Nanobody designs against Klebsiella TolA

The target is the Klebsiella cell envelope integrity protein TolA: MTCLFAPSLGNLGSPTFPPEHSKIVVYAAQIRNAIVAEMYEPDAYKGKACSIRIYLQPDGSVNSATAKEGDAKLCKAAISAITRAKIPAAPDNETYQRVKNAALDFRL

The starting nanobody, numbered sequentially rather than by an antibody scheme: QVQLVETGGGLVQPGGSLRLSCTASGFTFGLNIETWYRQAPGKQRELVAVIVTFVDETNYTDSVRGRFTISRDNTKNMVYLQMNSLKPEDTAVYYCNVAGTSSWGQGTQVTVSS

Backbone model:
């Protein structure tokens, strides 16, 4: 890595893909940012993992979040973060249909 | 802190193939958007490929579409870039990254020359 800026999602508004790639990637990034913003005390879960399946509504609200495997305390924290997240509405139905049923891996 | 190690670069003739690997270790925050970038001497860094792992979507910049494939092995926590039909303009240092991190690895040099 050189003197170029870091690509992150808060900092994640930096150049990513050309526009034609992009509604699904952009929306997925918005989902990630919203959830990350609600994670408290991530250092408390160092070395832990949790797998969660979520189902979204078109308006961005979370219909369900179900832990599949992982550390019980991290899974509880992750579901709480998902529930608090302010996920924006999907930009269109095509994007929503591709993203609505997502498998999340929290690895801390 | 995420730590990133890129491997698999080398010298190859035009039309050849290489497979790049990216190992991410340390804290990786679940909803990964994992990317490959490249930077040629005297040029700006450009995105090459992305995988959005939580919905199994991939995408590519136009100059590599059809020739490069990004993939992930979840059991090894590794991301790959398979590069086929290599051209001299693919010569660059290749970097992987995980969205949300400011950390970068050293990159791996790919040189395509006859």
């Amino acid at each position: 890595m050189t003197c170029l800026f870091a690509p992150s999602l808060g900092n994640l508004g930096s150049p990513t893909f050309p526009p034609e790639h992009s509604k699904i990637v952009v929306y997925a990034a918005q989902i990630r940012n919203a959830i990350v913003a609600e994670m408290y005390e991530p250092d408390a879960y160092k070395g832990k993992a949790c797998s969660i399946r979520i189902y979204l509504q078109p308006d961005g609200s979370v219909n369900s979040a179900t832990a599949k495997e992982g550390d019980a305390k991290l899974c509880k924290a992750a579901i709480s973060a998902i529930t608090r997240a302010k996920i924006p509405a999907a930009p269109d139905n095509e994007t929503y249909q591709r993203v609505k049923n997502a498998a999340l891996d929290f690895r801390l | 802190q995420v730590q990133l190690v890129e491997t698999g670069g080398g010298l190859v003739q035009p039309g050849g193939s290489l497979r790049l690997s990216c190992t991410a270790s340390g804290f990786t925050f679940g909803l990964n958007i994992e990317t490959w970038y490249r930077q040629a001497p005297g040029k700006q860094r450009e995105l090459v490929a992305v995988i959005v792992t939580f919905v199994d979507e991939t995408n590519y910049t136009d100059s590599v579409r059809g020739r490069f494939t990004i993939s992930r092995d979840n059991t090894k926590n590794m991301v790959y870039l398979q590069m086929n039909s290599l051209k001299p303009e693919d010569t660059a240092v290749y970097y992987c990254n995980v969205a949300g991190t400011s950390s970068w690895g050293q990159g791996t040099q790919v040189t395509v020359s006859s």

All structures and binding effects described here are computational predictions, which only experiments could confirm.

Design 1. With A99L, in the binder's CDR3, predicted affinity rises. Ala99 makes a backbone hydrogen bond to the target's Arg32, whereas Leu99 only grazes Arg32 and Leu12. The binder also shifts, so that its Val52 gains packing against the target's Ala28 and its Phe54 loses contact with Ala102. A larger aliphatic side chain may suit the greasy surface around Leu12, but the new contacts are too light to explain the gain securely. This design becomes the incumbent, the best so far and the base for the next change.

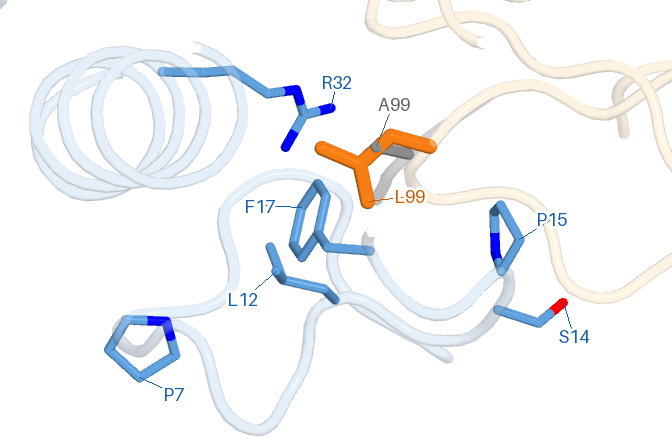
A99L is shown with the old side chain in gray, the new one in orange and target residues in blue, among them Leu12, Phe17 and Arg32. Each close-up shows one of several predicted models, with close polar atoms joined by dashes; the text follows the consensus of the predictions, so the two can differ.

Design 2. F29A, in CDR1, leaves predicted affinity about the same. Phe29 lies against a hydrophobic patch formed by the target's Val36, Met39, Phe106 and Leu108. Ala29 keeps only faint contact with Val36, Asp105 and Phe106, and the pose moves. Removing a ring from such a patch would ordinarily cost something, so the contacts do not account for this tolerance. The incumbent keeps Phe29.

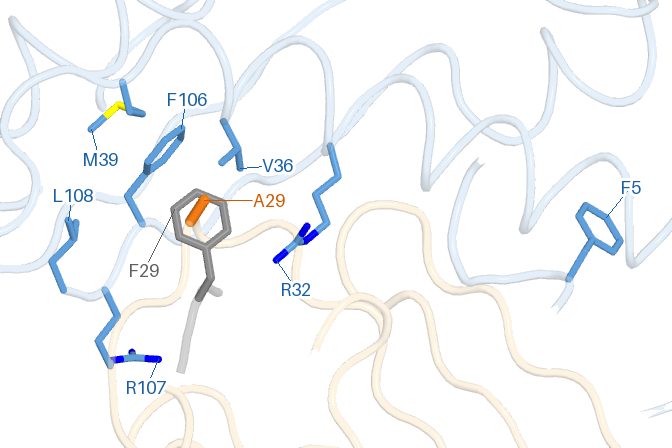
F29A is shown beside the target's Val36, Met39, Phe106 and Leu108.

Design 3. Predicted affinity falls sharply with I33L. In the incumbent, Ile33 of CDR1 rests on Ala28 and Ala29, two small residues on a target helix. With leucine there, the complex can no longer be modelled with confidence, so there are no new contacts to compare. The two side chains have the same volume, but isoleucine branches next to the backbone and leucine one carbon further out. That shape may matter for a close fit against the helix, or for the conformation of the binder itself. Ile33 stays.

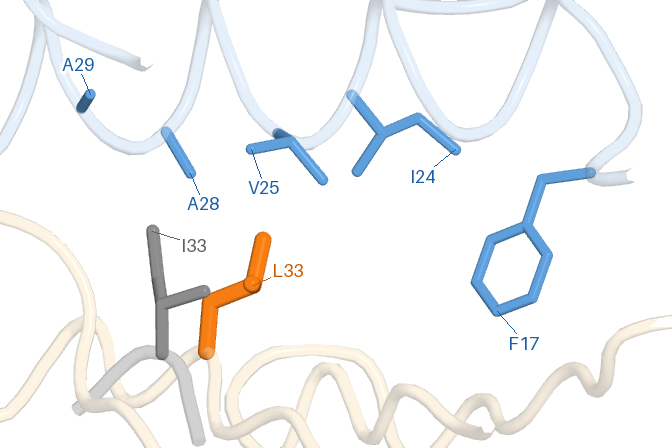
I33L is shown facing the target's Val25, Ala28 and Ala29.

Design 4. L31G, also in CDR1, makes no real difference to predicted affinity. Leu31 packs against the target's Arg32, Ile35, Leu104 and Phe106, and its backbone forms a hydrogen bond to Arg32. Glycine, with no side chain, merely brushes Arg32, Leu104 and Asp105. As the binder settles differently, its Phe54 regains contact with the target's Ala102, which may offset part of the loss. The change is not kept.

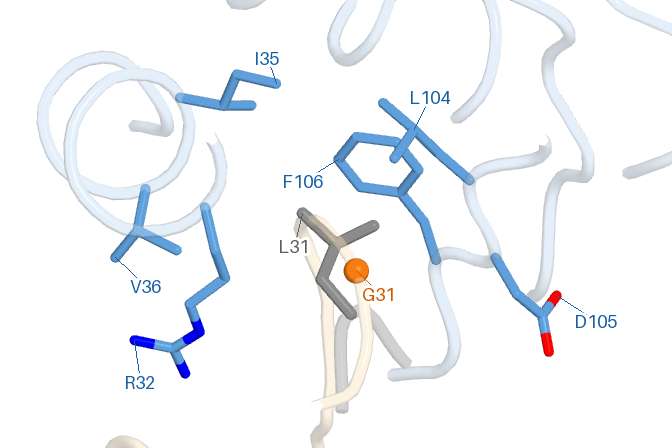
L31G is shown among the target's Arg32, Ile35, Leu104 and Phe106.

Design 5. Predicted affinity is higher with T28F. At this CDR1 position, both threonine and phenylalanine make only glancing contact with Arg107 and Leu108, at the end of a target strand. The differences lie elsewhere: the pose shifts, the binder's framework residue Leu47 gains packing on the target's His21, and its Leu31 loses the backbone hydrogen bond to Arg32. The ring may act by altering how CDR1 sits, since its direct contacts do not explain the result. Phe28 joins Leu99 in the incumbent.

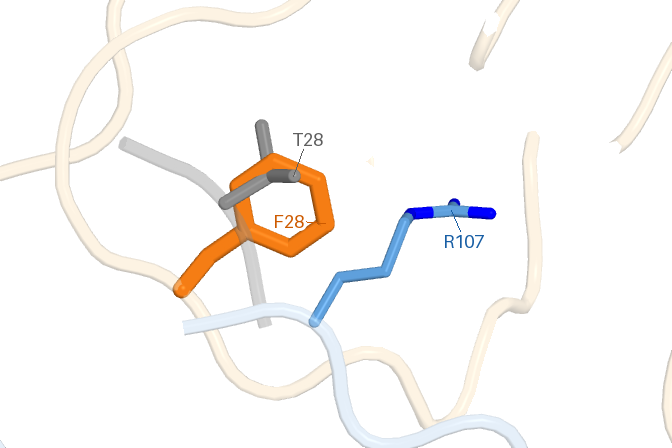
T28F is shown next to the target's Arg107.

Design 6. E57Y, in CDR2, raises predicted affinity. Glu57 packs on the target's Ile24 and forms a salt bridge with Arg98. Tyr57 gives up that charge pair but packs against Ile24, Val25 and Arg98 and makes a hydrogen bond to Ser22, while the binder's Val52 loses its contact with Val25. A salt bridge near solvent often yields little, because both partners must shed water to form it. A ring that covers the two aliphatic helix residues and still offers a polar group is plausibly the better match. Tyr57 is carried forward.

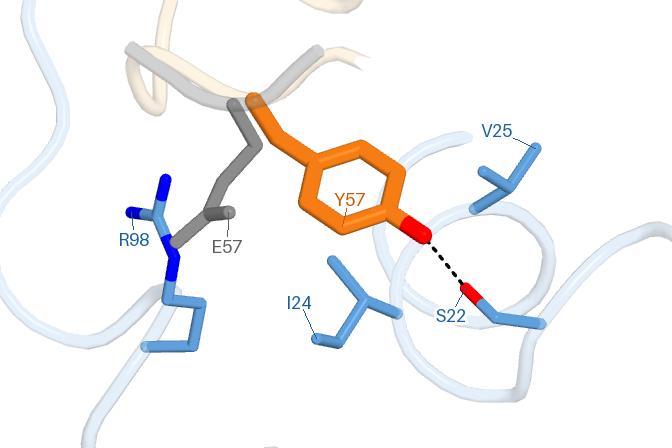
E57Y is shown with the target's Ser22, Ile24, Val25 and Arg98.

Design 7. With V55Y, predicted affinity is much lower. Val55, in CDR2, sits against the target's Val99 and Ala102. Tyr55 keeps Val99 and reaches Ile24 and Ala28, but it loses Ala102 and the binder is displaced. The binder's Val50 comes off the target's Val25, while its framework residue Asn74 gains a backbone hydrogen bond to Arg107. The likely reading is that the ring is too bulky for this site, so that touching more residues comes at the expense of fit. The incumbent retains Val55.

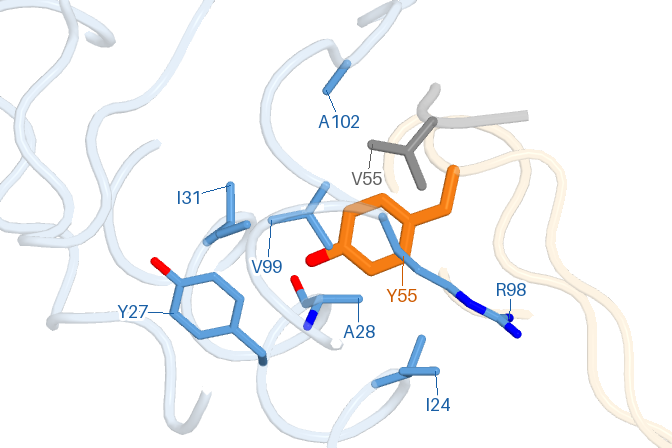
V55Y is shown near the target's Ile24, Ala28, Val99 and Ala102.

Design 8. V55F also lowers predicted affinity, though less severely. Phe55 trades the contacts of valine with the target's Val99 and Ala102 for packing on Ile24, Ala28, Arg98 and Val99, this time without a notable shift in pose. Since both rings fare worse than valine, the tyrosine hydroxyl cannot be the whole problem. Aromatic bulk itself appears unwelcome, and the hydroxyl may add further crowding or a cost for burying a polar group. Val55 again stays.

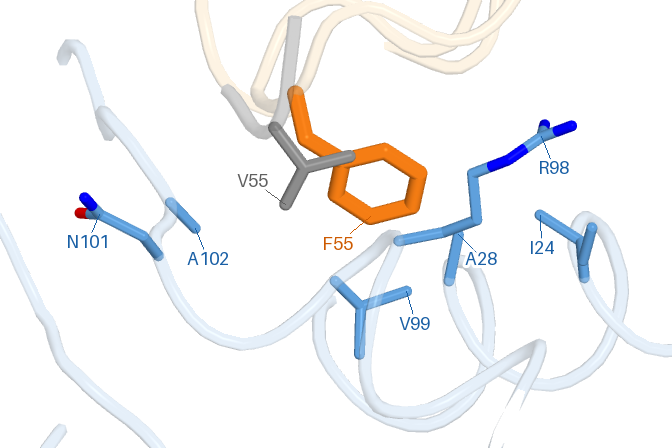
V55F is shown near the target's Ile24, Ala28, Arg98 and Val99.

Design 9. Predicted affinity is essentially unchanged by L31W. In the current incumbent, Leu31 packs on the target's Leu104 and Phe106, and Trp31 extends this to Arg32, Ile35 and Asp105. The pose adjusts, with the binder's Phe29 gaining contact with Phe106 and its Asn32 forming a hydrogen bond to the target's Arg32. None of this adds up to an advantage. With glycine and tryptophan both tolerated, CDR1 seems able to rearrange around very different side chains here. Leu31 is retained.

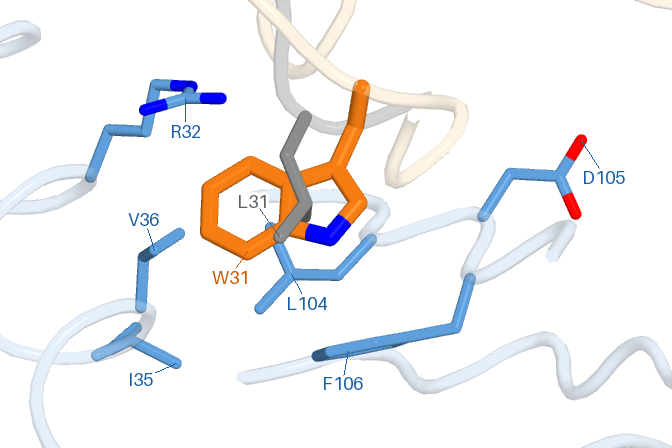
L31W is shown against the target's Arg32, Ile35, Leu104, Asp105 and Phe106.

Design 10. F29Y holds predicted affinity roughly level. By this stage the main contact of Phe29 is a backbone-to-backbone hydrogen bond with the target's Arg107. Tyr29 loses that bond and packs on Leu108, while in the shifted pose the binder's Asn74 picks up a backbone hydrogen bond to Arg107. The exchange may simply be an even one. Together with the alanine result, it suggests that little depends on the identity of this side chain. The incumbent is unchanged.

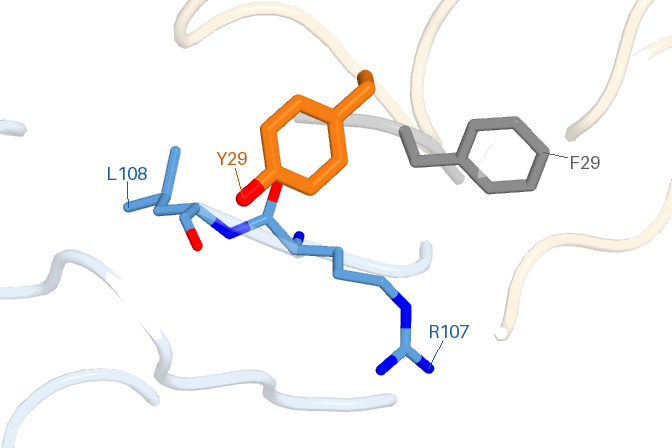
F29Y is shown beside the target's Arg107 and Leu108.

Design 11. Y57W gives about the same predicted affinity as the incumbent. Trp57 preserves the packing of tyrosine on the target's Ile24, Val25 and Arg98 but lacks its hydrogen bond to Ser22. The binder moves, and its Asp62 comes to rest on the target's Thr16. This suggests that an aromatic face on the helix matters more than that particular hydrogen bond, and that a larger ring adds nothing. Tyr57 remains.

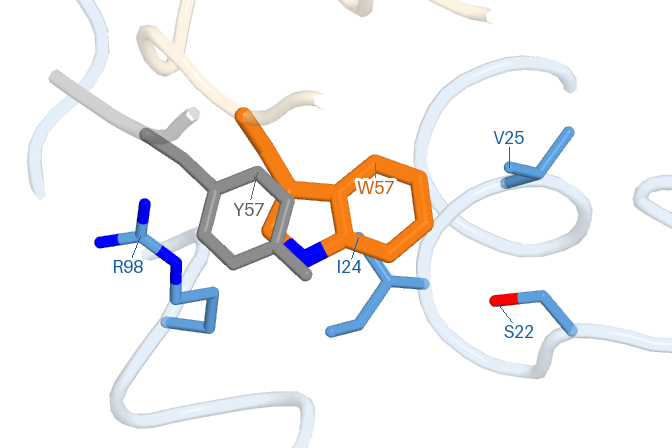
Y57W is shown with the target's Ser22, Ile24, Val25 and Arg98.

Design 12. With F27N+V55I, predicted affinity rises. In CDR1, Phe27 only skims the target's Arg107 and Leu108, whereas the smaller Asn27 packs on Pro42 and Leu108. In CDR2, Ile55 keeps the contact of valine with Val99 but not with Ala102. The pose shifts and CDR1 engages more closely: Phe28 gains packing on the target's Val36 and a backbone-to-backbone hydrogen bond with Arg107, and Phe29 packs on Arg107. Removing one ring may let its neighbors settle, while isoleucine keeps the compact branched shape of valine. Neither change is tried alone, so the credit cannot be divided, and both enter the incumbent.

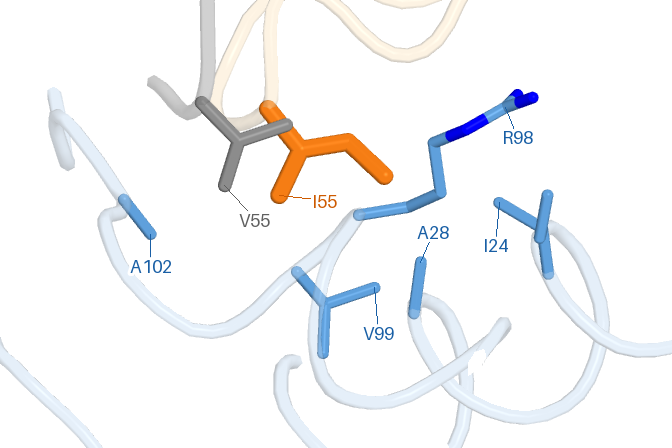
V55I is shown near the target's Ile24, Arg98, Val99 and Ala102.

Design 13. Predicted affinity stays about level with Y57H. In this incumbent, Tyr57 makes a hydrogen bond to the target's His21 and packs on His21, Ile24 and Val25, while His57 retains only Ile24. The binder repositions: its Leu47 and Val50 leave the target's Phe17, and its Asn59 loses a hydrogen bond to His21. In return, Leu47 packs on the target's Glu20 and His21, and the binder's Tyr37 forms a hydrogen bond to Glu20. These new framework contacts may compensate for the smaller ring. Tyr57 is kept.

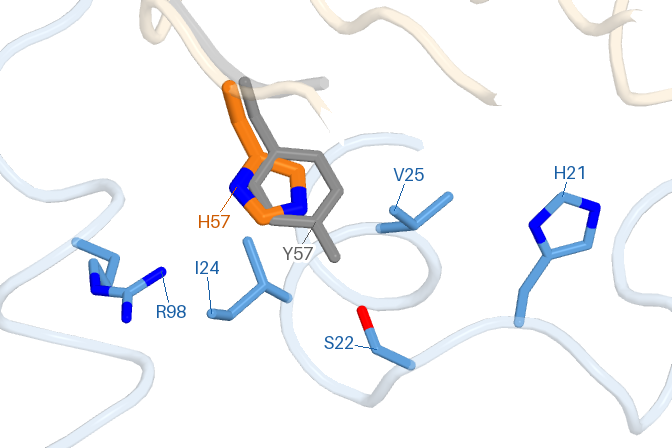
Y57H is shown near the target's His21, Ile24 and Val25.

Design 14. S102D, in CDR3, has no appreciable effect on predicted affinity. Ser102 just reaches the target's Ala6, and Asp102 has no persistent contact. In the shifted pose, the binder's Leu47 and Val50 again leave Phe17, Leu47 moves onto Glu20 and His21, and Tyr57 switches its hydrogen bond from the target's His21 to Ser22. A similar rearrangement in two unrelated designs suggests that this side of the interface has alternative placements of comparable quality. The added charge finds no partner and is not adopted.

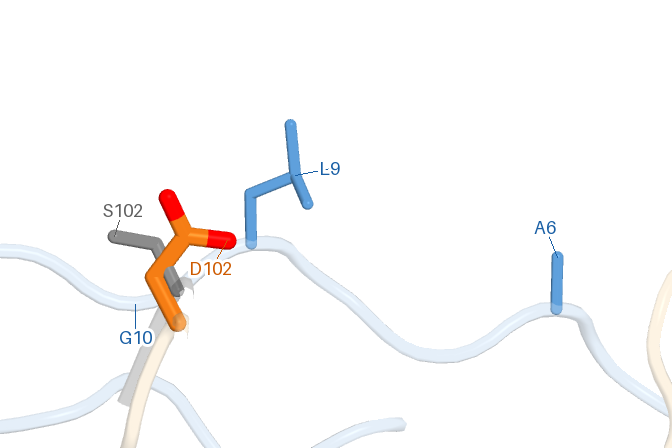
S102D is shown near the target's Ala6, Leu9 and Gly10.

Design 15. Predicted affinity hardly moves with T101Q. Thr101, in CDR3, makes marginal contact with Ala6 and Pro7 in a target loop, and Gln101 makes no lasting contact at all. The position appears to lie at the rim of the interface, where one neutral polar side chain can face solvent as well as another. The incumbent keeps Thr101.

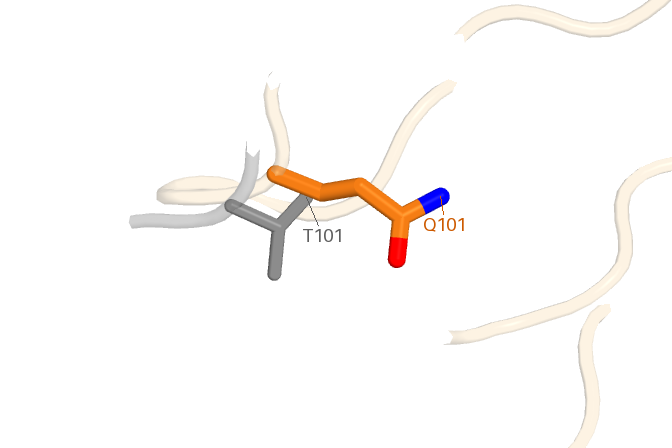
T101Q is shown with no target residue close enough to be drawn.

Design 16. F29D+N32D leaves predicted affinity about where it was. Phe29 packs on the target's Arg107 and Leu108 and pairs its backbone with Arg107, whereas Asp29 only grazes that arginine. At binder position 32, aspartate turns the hydrogen bond with the target's Arg32 into a salt bridge. The rest of CDR1 loosens: Asn27 loses Leu108, Phe28 loses its backbone bond with Arg107, and Leu31 loses Asp105. The new charge pair may balance these losses, but the separate effects of the two changes are unknown. Neither is kept.

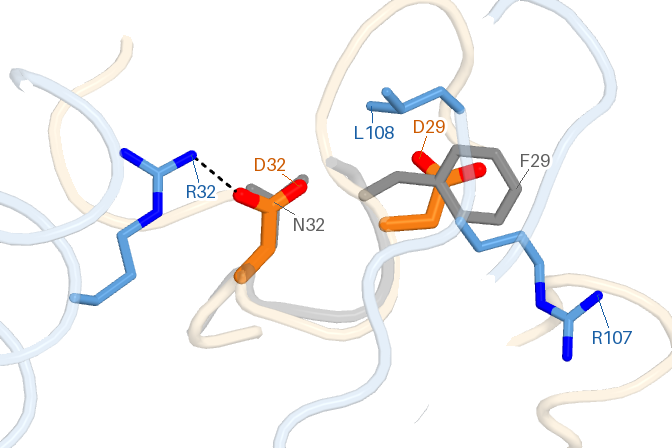
F29D+N32D is shown with the target's Arg32, Arg107 and Leu108.

The best design overall is design 12, which carries F27N+T28F+V55I+E57Y+A99L. Its predicted affinity is much higher than that of the starting nanobody, and its interface is modelled with confidence. Its sequence is: QVQLVETGGGLVQPGGSLRLSCTASGNFFGLNIETWYRQAPGKQRELVAVIVTFIDYTNYTDSVRGRFTISRDNTKNMVYLQMNSLKPEDTAVYYCNVLGTSSWGQGTQVTVSS

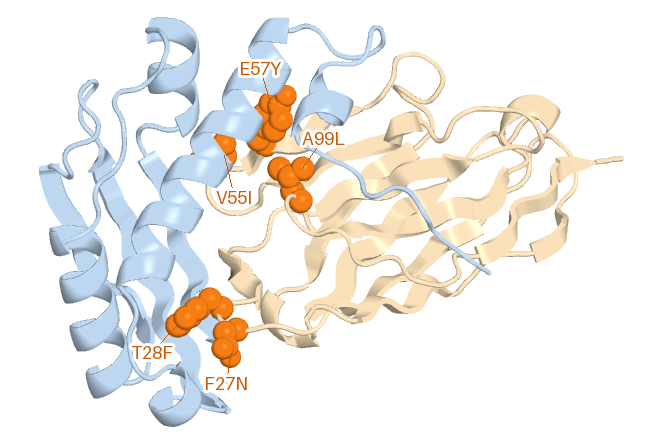
The final complex is shown with the target in pale blue, the binder in pale orange and the side chains that differ from the start as orange spheres.

The predictions favor a binder that covers the target's helical face from His21 to Val36 while pairing its backbone with the strand from Ala103 to Arg107. On the helix, they favor isoleucine at binder position 33, over Ala28 and Ala29, and an aromatic residue at 57, near Ile24 and Val25, where tyrosine, tryptophan and histidine perform alike. Position 55 suits a compact branched side chain, valine or isoleucine, against the target's Val99. Leucine is preferred to alanine at 99, and in the final model it packs on the target's Leu9 and Leu12.

Along the strand, the favored CDR1 has a small Asn27 beside a large Phe28, whose ring covers the target's Val36, Met39, Pro42, Phe106 and Leu108. The backbones of the binder's Phe28 and Phe29 bond to Arg107, and that of its Phe54 bonds to Ala103. Phe54 also packs on the target's Ala28, Arg32 and Leu104, although its side chain is never varied and its importance is inferred from contacts alone.

The changes to avoid, on these predictions, are leucine at binder position 33 and aromatic rings at 55. Positions 29, 31, 101 and 102 tolerate the replacements tried without rewarding them, and the added acidic residues bring no net gain. Well-fitted hydrophobic shape appears to count for more on this target than extra bulk or charge.